# Design review: a nanobody against an Oceanobacillus LuxR-related regulator

The starting design was a 122-residue nanobody set against a helix and neighboring strand of a LuxR C-terminal-related transcriptional regulator from Oceanobacillus.

Target: MVKLLIIGPPSISTHKLYSRVSREADINLIGIVDNESEIKDIISDDQPDLILVHYAEERLYLAETIKNSFPEMKLMFVLSSSRKDAIFYGLKIGVVSFILNNVTPHCLVRSISNVCEDQHVVSGELVRTLLVNIRTEDFFEKQLFNHKLGKHFSLSRRDNEIAFLVYKNKKNIEIAEYLKLKEKTVRDYVSKIYRKFGVRKRTELIQILTEIMQIEEKMLEK

Starting nanobody: DVQLVESGGGLVQPGGSLRLSCAASGFDDGTDAMGWFRQAPGKEREFIGAINWFKDNPFYAVSVKGRFTISRDNSKNTLYLQMNSLRPEDTAVYYCAAGEFIYRSSKYLAYWGQGTLVTVSS

Predicted structure:
């Protein structure tokens, strides 16, 4: 019997999933928790076999905190969309499964069982997202860029995205198309990034970012 | 239309025991879990323990584990809380609650009793 803890508020869209899970004979749903301050105590006391993180895109730091405190804890991410940033962040911290919230109740129950048998389960749509991103040369370079840049500057997620595309020598119109923004908006972001880096032109920014990428340091490890 | 009525509260000395009862009626198809919460003066409601009605596997907060026991009588639709080795910090109003799932937070449970006061004093 699998001891299952769910983190996140229930919603109408997930009600059928949780109702099916709670009635499954081989799964013991020991609670649904939304209070971050109590989660570590509950994990320590009840020792769940699996934690299902609902709307994991909004709880990535909470998930990382759990893995830092309980490195062997199995986490399953339930995602509202196939966004790559949540999937790759989960992989970095050791999440074992990624499911879309539109999965059928039967598939979710089977996935929980498989994860407790040491299988990693990923919804097919998310697998395609992973494969496309792994096949691009930018995937590993982008992760390294974000790590190294974060050691020197405190930038927003959007500023980091734009800075990386500038580093890859993309023009403002290309950045605008990629991020689904107006070109004027990208120009405003780029100008703000210039001020944060203390430069006046694009070539100076690219040079600084290139120098940061050339600094040798350890990759992210446990 | 679920109604919950707690009983069995009272005054007890430290180290003593009490048994609380929660009589439930009007269960609907969406009521699969029952549990106990408590609220000390000036504090938020605190999860004590709960059970899934279809499974005989209760769960407890760390503060009461080993001292409190949850049981049920399905023939009477009654949930029990056996409280042993009581301490002054166990003084609170104890509430029975019900809902579709075991929620550790009180804000998601649909049905509540009126509460029964337990006072532990020397």
């Amino acid at each position: 019997m699998v001891k299952l803890l769910i983190i996140g508020p229930p919603s109408i869209s997930t009600h059928k999933l949780y109702s099916r899970v709670s009635r499954e004979a081989d799964i013991n749903l020991i609670g649904i928790v939304d209070n971050e301050s109590e989660i570590k105590d509950i994990i320590s006391d009840d020792q769940p076999d699996l934690i299902l993180v609902h709307y994991a895109e909004e709880r990535l730091y909470l998930a990382e905190t759990i893995k830092n405190s309980f490195p062997e804890m199995k986490l399953m991410f339930v995602l509202s969309s196939s966004r790559k940033d949540a999937i790759f962040y989960g992989l970095k911290i050791g999440v074992v499964s990624f499911i879309l919230n539109n999965v059928t109740p039967h598939c979710l129950v089977r996935s929980i069982s498989n994860v407790c048998e040491d299988q990693h389960v990923v919804s097919g749509e998310l697998v395609r997202t992973l494969l496309v991103n792994i096949r691009t040369e930018d995937f590993f370079e982008k992760q390294l860029f974000n790590h190294k840049l974060g050691k020197h500057f405190s930038l927003s997620r959007r500023d980091n995205e734009i800075a990386f595309l500038v580093y890859k020598n993309k023009k403002n119109i290309e950045i605008a198309e990629y991020l689904k923004l107006k070109e004027k908006t990208v120009r405003d972001y780029v100008s703000k990034i210039y001020r944060k880096f203390g430069v006046r032109k694009r070539t100076e920014l690219i040079q600084i970012l290139t120098e940061i990428m050339q600094i040798e340091e350890k990759m992210l490890e446990k | 239309d679920v109604q919950l009525v707690e009983s069995g509260g009272g005054l007890v000395q430290p180290g003593g025991s009490l048994r609380l009862s929660c009589a439930a009626s009007g269960f609907d198809d969406g009521t699969d879990a029952m549990g106990w919460f408590r609220q000390a003066p000036g504090k938020e409601r605190e999860f004590i323990g709960a059970i899934n009605w279809f499974k005989d596997n209760p769960f407890y907060a760390v503060s009461v584990k080993g001292r409190f026991t949850i049981s049920r009588d399905n023939s009477k639709n009654t949930l029990y809380l056996q409280m042993n080795s009581l301490r002054p910090e166990d003084t609170a109003v104890y509430y029975c609650a019900a809902g579709e799932f075991i929620y550790r937070s009180s804000k998601y449970l649909a049905y509540w009793g009126q509460g029964t006061l337990v006072t532990v004093s020397s």

All structures and outcomes here are computed predictions, unverified by experiment. Numbering is sequential along each chain, not an antibody scheme, and residues are the nanobody's unless assigned to the target.

CDR3 supplied the core of the interface. Ile102 and Arg104 paired their backbones with target Ile32, while Phe101 lay against the helix bearing target His15 and Tyr18. Arg104 formed a salt bridge with target Asp46, and Lys107 and Tyr108 met target Asp34. In CDR2, Lys55 hydrogen-bonded to the target backbone and Phe59 covered target Asn28 and Ile30.

Each design was made from, and compared with, the best so far, called the parent sequence.

## 1. Asn52Val, Phe101Gln, Tyr103Phe, Ser105Phe

Against the parent sequence, these swaps likely lost heavily on binding. The design could not be placed reliably, so its contacts were unknown. Polar glutamine may have suited the partly hydrophobic site of Phe101, by target Tyr18 and Ile32, poorly, but no swap was isolated.

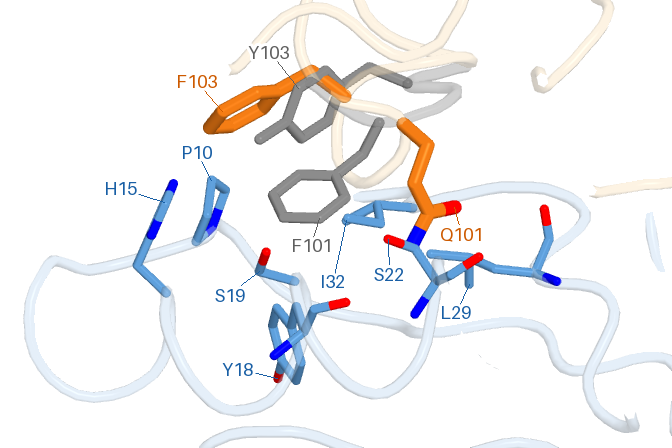
Phe101Gln and Tyr103Phe laid onto the earlier pose near target Pro10, His15, Tyr18 and Ile32, with old side chains gray, new ones orange and target residues blue. Dashes in these pictures mark polar contacts in a single prediction; a bond that most other predictions lack is treated as absent in the text.

## 2. Phe59Ser, Phe101Val, Tyr103Asn, Arg104Asn

The predicted binding outcome for this set, relative to the parent sequence, was a large loss. Again no dependable complex emerged. Small polar residues at 59, 103 and 104 plausibly gave up hydrophobic contact around target Ile30, Ile32 and Ile42.

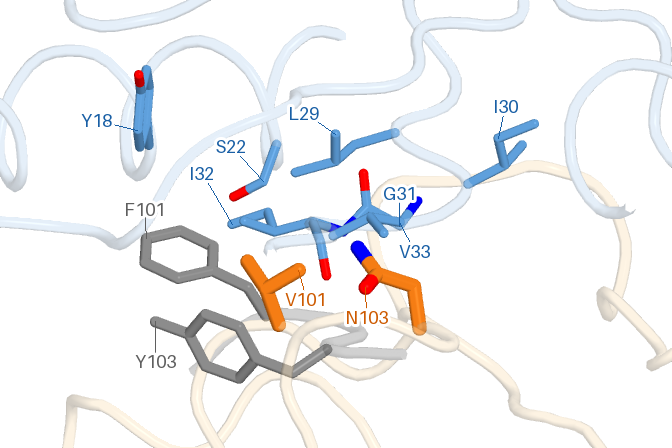
Phe101Val and Tyr103Asn laid onto the earlier pose near target Tyr18, Ser22 and Ile32.

## 3. Thr31Ile

With Thr31Ile in place, the parent sequence was expected to be roughly matched as a binder. Neither side chain held a lasting target contact, consistent with the tie. The swap was not kept.

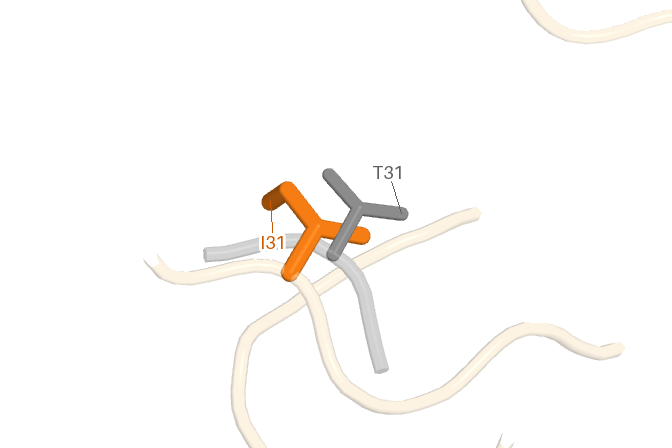
Thr31Ile, with no target residue close enough to draw.

## 4. Asn57Ser, Phe101Val, Ile102Leu, Ala110Pro

With these swaps applied, predicted binding was greatly enhanced, and this design became the parent sequence. Val101 gave up phenylalanine's helix contacts but still met target Ile32, while Tyr103 gained a hydrogen bond to target His15. Leu102 preserved the backbone pairing and also reached target Ile30. Ser57 largely withdrew from target Asn28, and position 110 stayed outside the interface.

A smaller residue at 101 may have let CDR3 settle better, and proline may have stiffened the loop. Val101 also appeared in design 2, however, so it did not guarantee a gain.

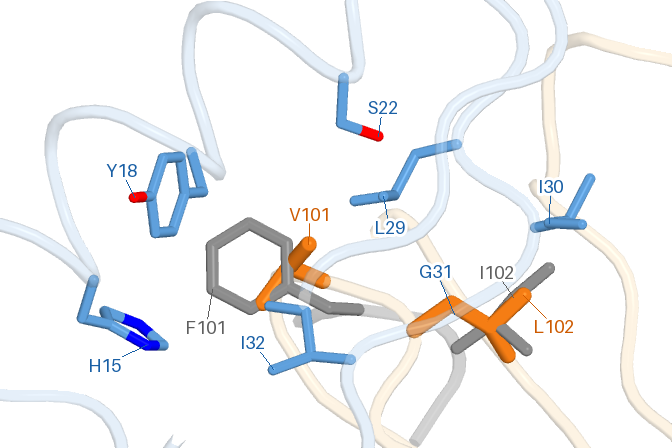
Phe101Val and Ile102Leu near target His15, Tyr18, Ile30 and Ile32.

## 5. Phe54Tyr, Ser57Gln, Phe59Thr, Glu100Ala

Modelled engagement of the target by this design waned. Ala100 could not keep glutamate's hydrogen bond to target His15, and Thr59 retained target Ile30 but lost Asn28, which Gln57 only grazed. A new contact between Tyr54 and target Arg23 apparently did not compensate.

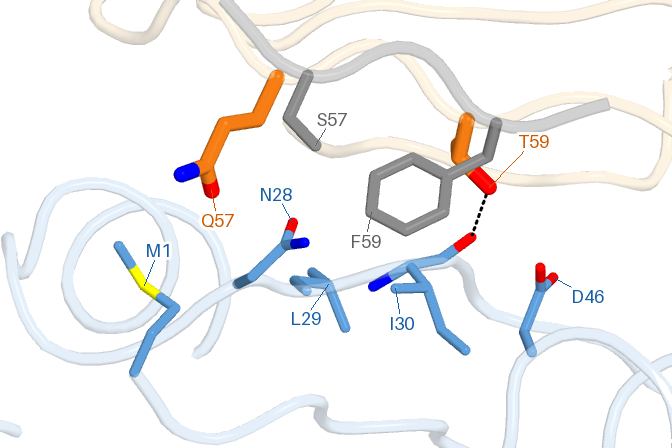
Phe59Thr and Ser57Gln near target Met1, Asn28 and Ile30.

## 6. Asn52Gln, Glu100Asp, Tyr108Trp, Leu109Tyr

These swaps likely tied with the parent sequence on binding and were not kept. Asp100 and Trp108 preserved the hydrogen bonds to target His15 and Asp34, respectively, suggesting that similar chemistry sufficed. Gln52 lost asparagine's bond to the backbone of target Leu29, and position 109 remained out of contact.

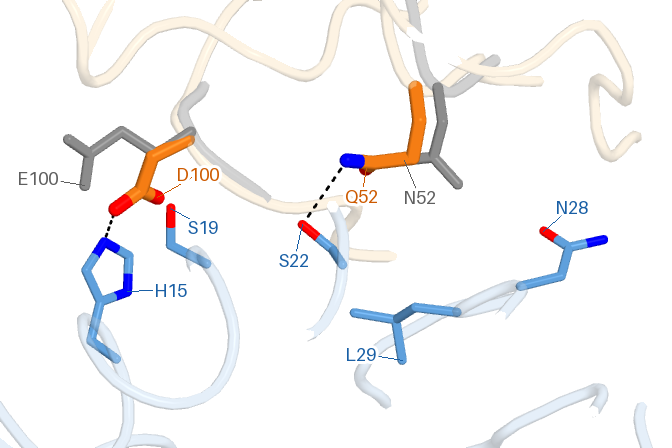
Glu100Asp and Asn52Gln near target His15, Ser19, Ser22 and Leu29.

## 7. Pro58Ile, Leu102Phe, Lys107Asp, Tyr108Pro

The computed binding outcome for this combination was a large loss. Phe102 lost the backbone pairing with target Ile32, perhaps because its ring was too bulky to lie against target Gly31. Asp107 removed the salt bridge to target Asp34, now a like charge, and Pro108 abandoned target Pro9, Pro10 and Asp34. Position 58 made no steady contact either way.

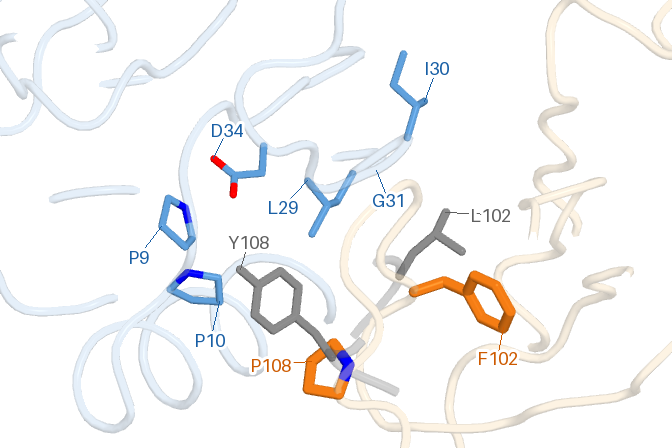
Leu102Phe and Tyr108Pro near target Pro9, Pro10, Gly31 and Asp34.

## 8. Phe54Met, Phe59Tyr, Glu100Met, Ser105Arg

These swaps left the parent sequence as by far the better predicted binder. Met100 lacked the carboxylate that had bonded to target His15, but without a trustworthy placement the loss could not be traced to any swap.

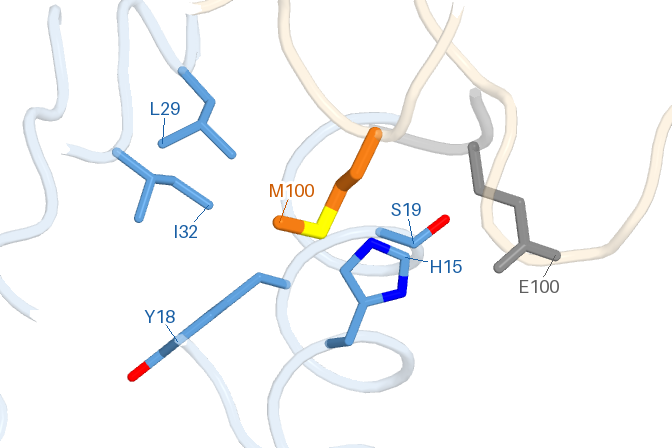
Glu100Met near target His15, Tyr18 and Ser19.

## 9. Gly30Asn, Phe59Met, Tyr103Phe, Tyr108Lys

With this set applied, predicted binding was sharply reduced. Phe103 kept its ring contacts but had no hydroxyl for target His15, and Glu100 lost its bond there too. Lys108 only brushed target Pro9 and Asp34, the Lys107 salt bridge disappeared, and Met59 let go of target Asn28. Losing polar anchors at both target His15 and Asp34 probably contributed.

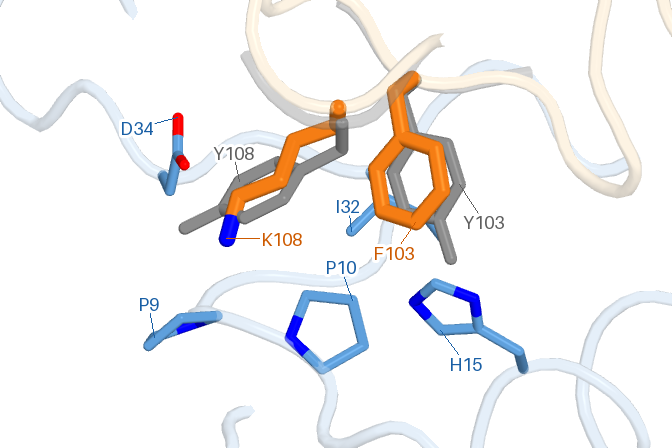
Tyr103Phe and Tyr108Lys near target Pro10, His15 and Asp34.

## 10. Ser57Phe, Phe59Ser, Val101Ala, Arg104Lys

Predicted engagement by this design fell steeply, and its position on the target was uncertain. Lysine kept the charge at 104 but lacked arginine's broad, flat end, while Ser59 and Ala101 offered less surface to target Ile30 and Ile32. Any of the swaps could have mattered.

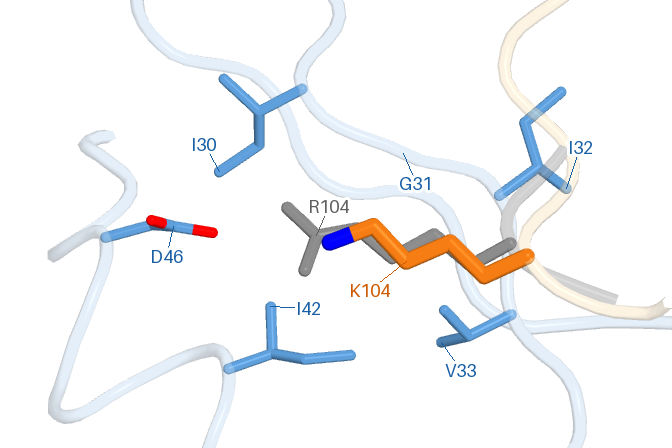
Arg104Lys near target Ile30, Val33, Ile42 and Asp46.

## 11. Leu109Trp

Against the parent sequence, Leu109Trp likely won on binding, and it was carried forward. Neither residue steadily touched the target. Elsewhere, Lys55 gained contact with target Asn28, while packing against target His15 and Pro9 thinned. These shifts did not explain the gain.

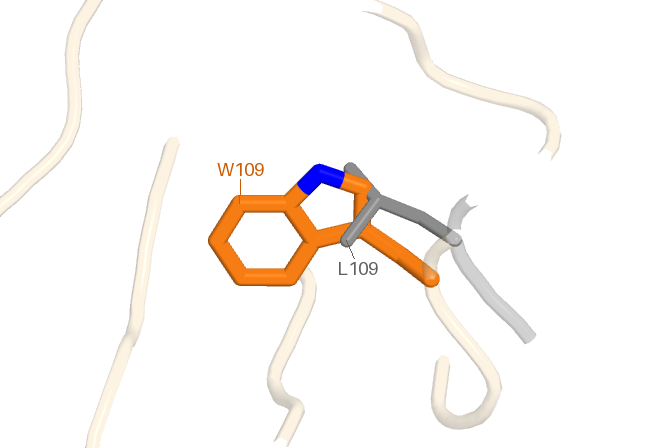
Leu109Trp, with no target residue close enough to draw.

## 12. Pro58Ile

The predicted binding outcome for Pro58Ile, compared with the new parent sequence, was a wash, and the design was set aside. Position 58 stayed off the target. Ser57 gained a hydrogen bond to target Asn28 while Lys65 lost one to target Asp45, possibly an even trade.

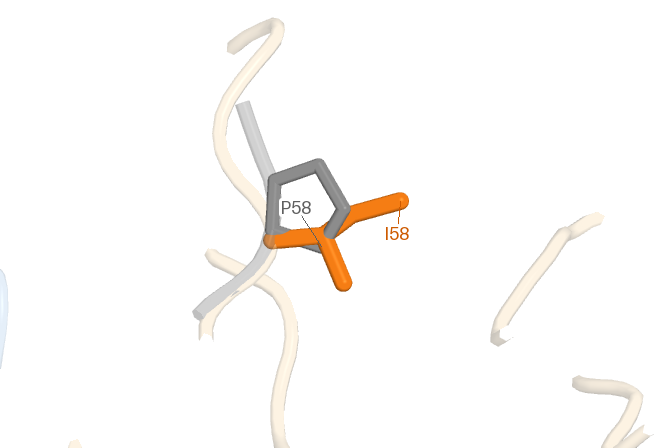
Pro58Ile, with no target residue near enough to show.

## 13. Glu100His, Tyr103Val, Arg104Tyr, Tyr108Lys

After these swaps, the parent sequence was expected to remain much the better binder. No reliable arrangement was found. The replaced side chains had hydrogen-bonded to target His15, Ile30 and Asp34, so CDR3 may have lost several supports at once.

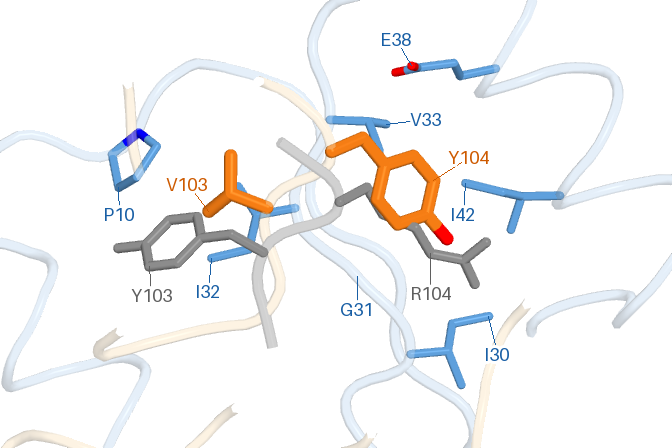
Arg104Tyr and Tyr103Val near target Pro10, Ile32, Val33 and Ile42.

## 14. Gly30Asp, Thr31Ile, Pro58Ile, Arg104Trp

With these swaps applied, modelled binding was enhanced, and all were kept. Trp104 gave up the salt bridge to target Asp46 but retained the bonds to the backbone of target Ile30 and Ile32, and lay against target Gly31, Val33 and Ile42. Its indole offered both a hydrogen-bond donor and a broad hydrophobic face, a plausible fit for this patch.

Asp30 gained a backbone hydrogen bond to target Arg23, although Asp32 lost its salt bridge there. Thr31Ile and Pro58Ile had each tied alone in earlier backgrounds, which pointed toward Trp104 or Asp30 without isolating either.

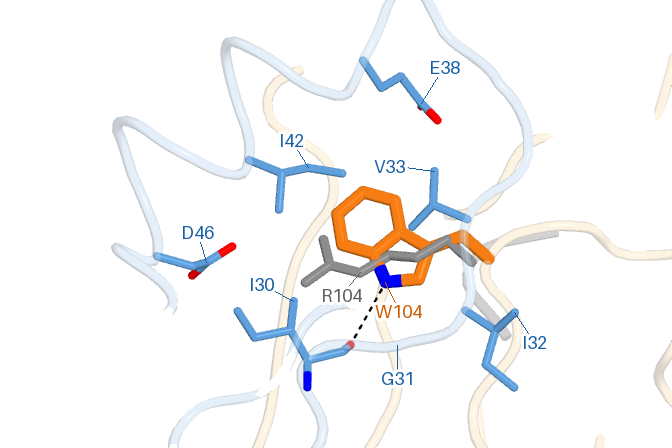
Arg104Trp near target Ile30, Gly31, Val33, Ile42 and Asp46.

## The resulting design

Design 14 was the best overall and was predicted to bind far better than the start, with a confidently modelled interface. It combined the swaps of designs 4, 11 and 14.

Final nanobody: DVQLVESGGGLVQPGGSLRLSCAASGFDDDIDAMGWFRQAPGKEREFIGAINWFKDSIFYAVSVKGRFTISRDNSKNTLYLQMNSLRPEDTAVYYCAAGEVLYWSSKYWPYWGQGTLVTVSS

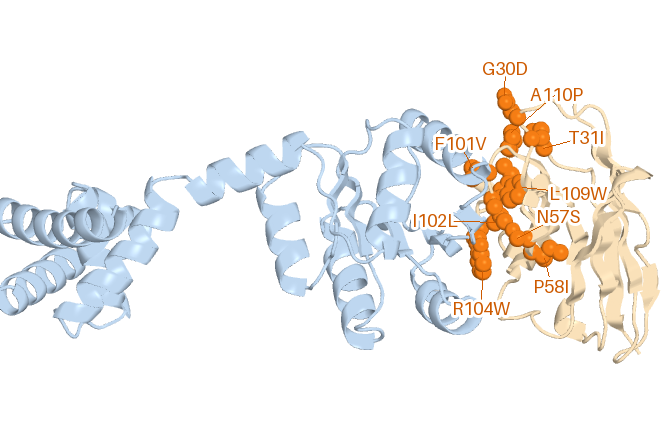
The final complex, with the target pale blue, the nanobody pale orange and side chains that differ from the start as orange spheres.

## What this target wants

The predictions favored a CDR3 whose backbone paired with target Ile32 through positions 102 and 104. The preferred side chains were compact and hydrophobic at 101 and 102 (valine and leucine), with a large hydrogen-bond donor at 104 (tryptophan or arginine), where charge was dispensable. Flanking these, they favored Tyr103 and an acid at 100 for target His15, and Lys107 plus a hydrogen-bonding aromatic at 108 for target Asp34. In CDR2, Lys55 held the target backbone and Phe59 covered target Ile30. Trp109, though outside the interface, gave the only gain from a lone swap.

The predictions disfavored designs that replaced Phe59 or Tyr103, removed the acid at 100, or carried Phe102, Pro108, Lys108, or asparagine, lysine or tyrosine at 104. All of these came with other swaps, so their individual costs remained inferences.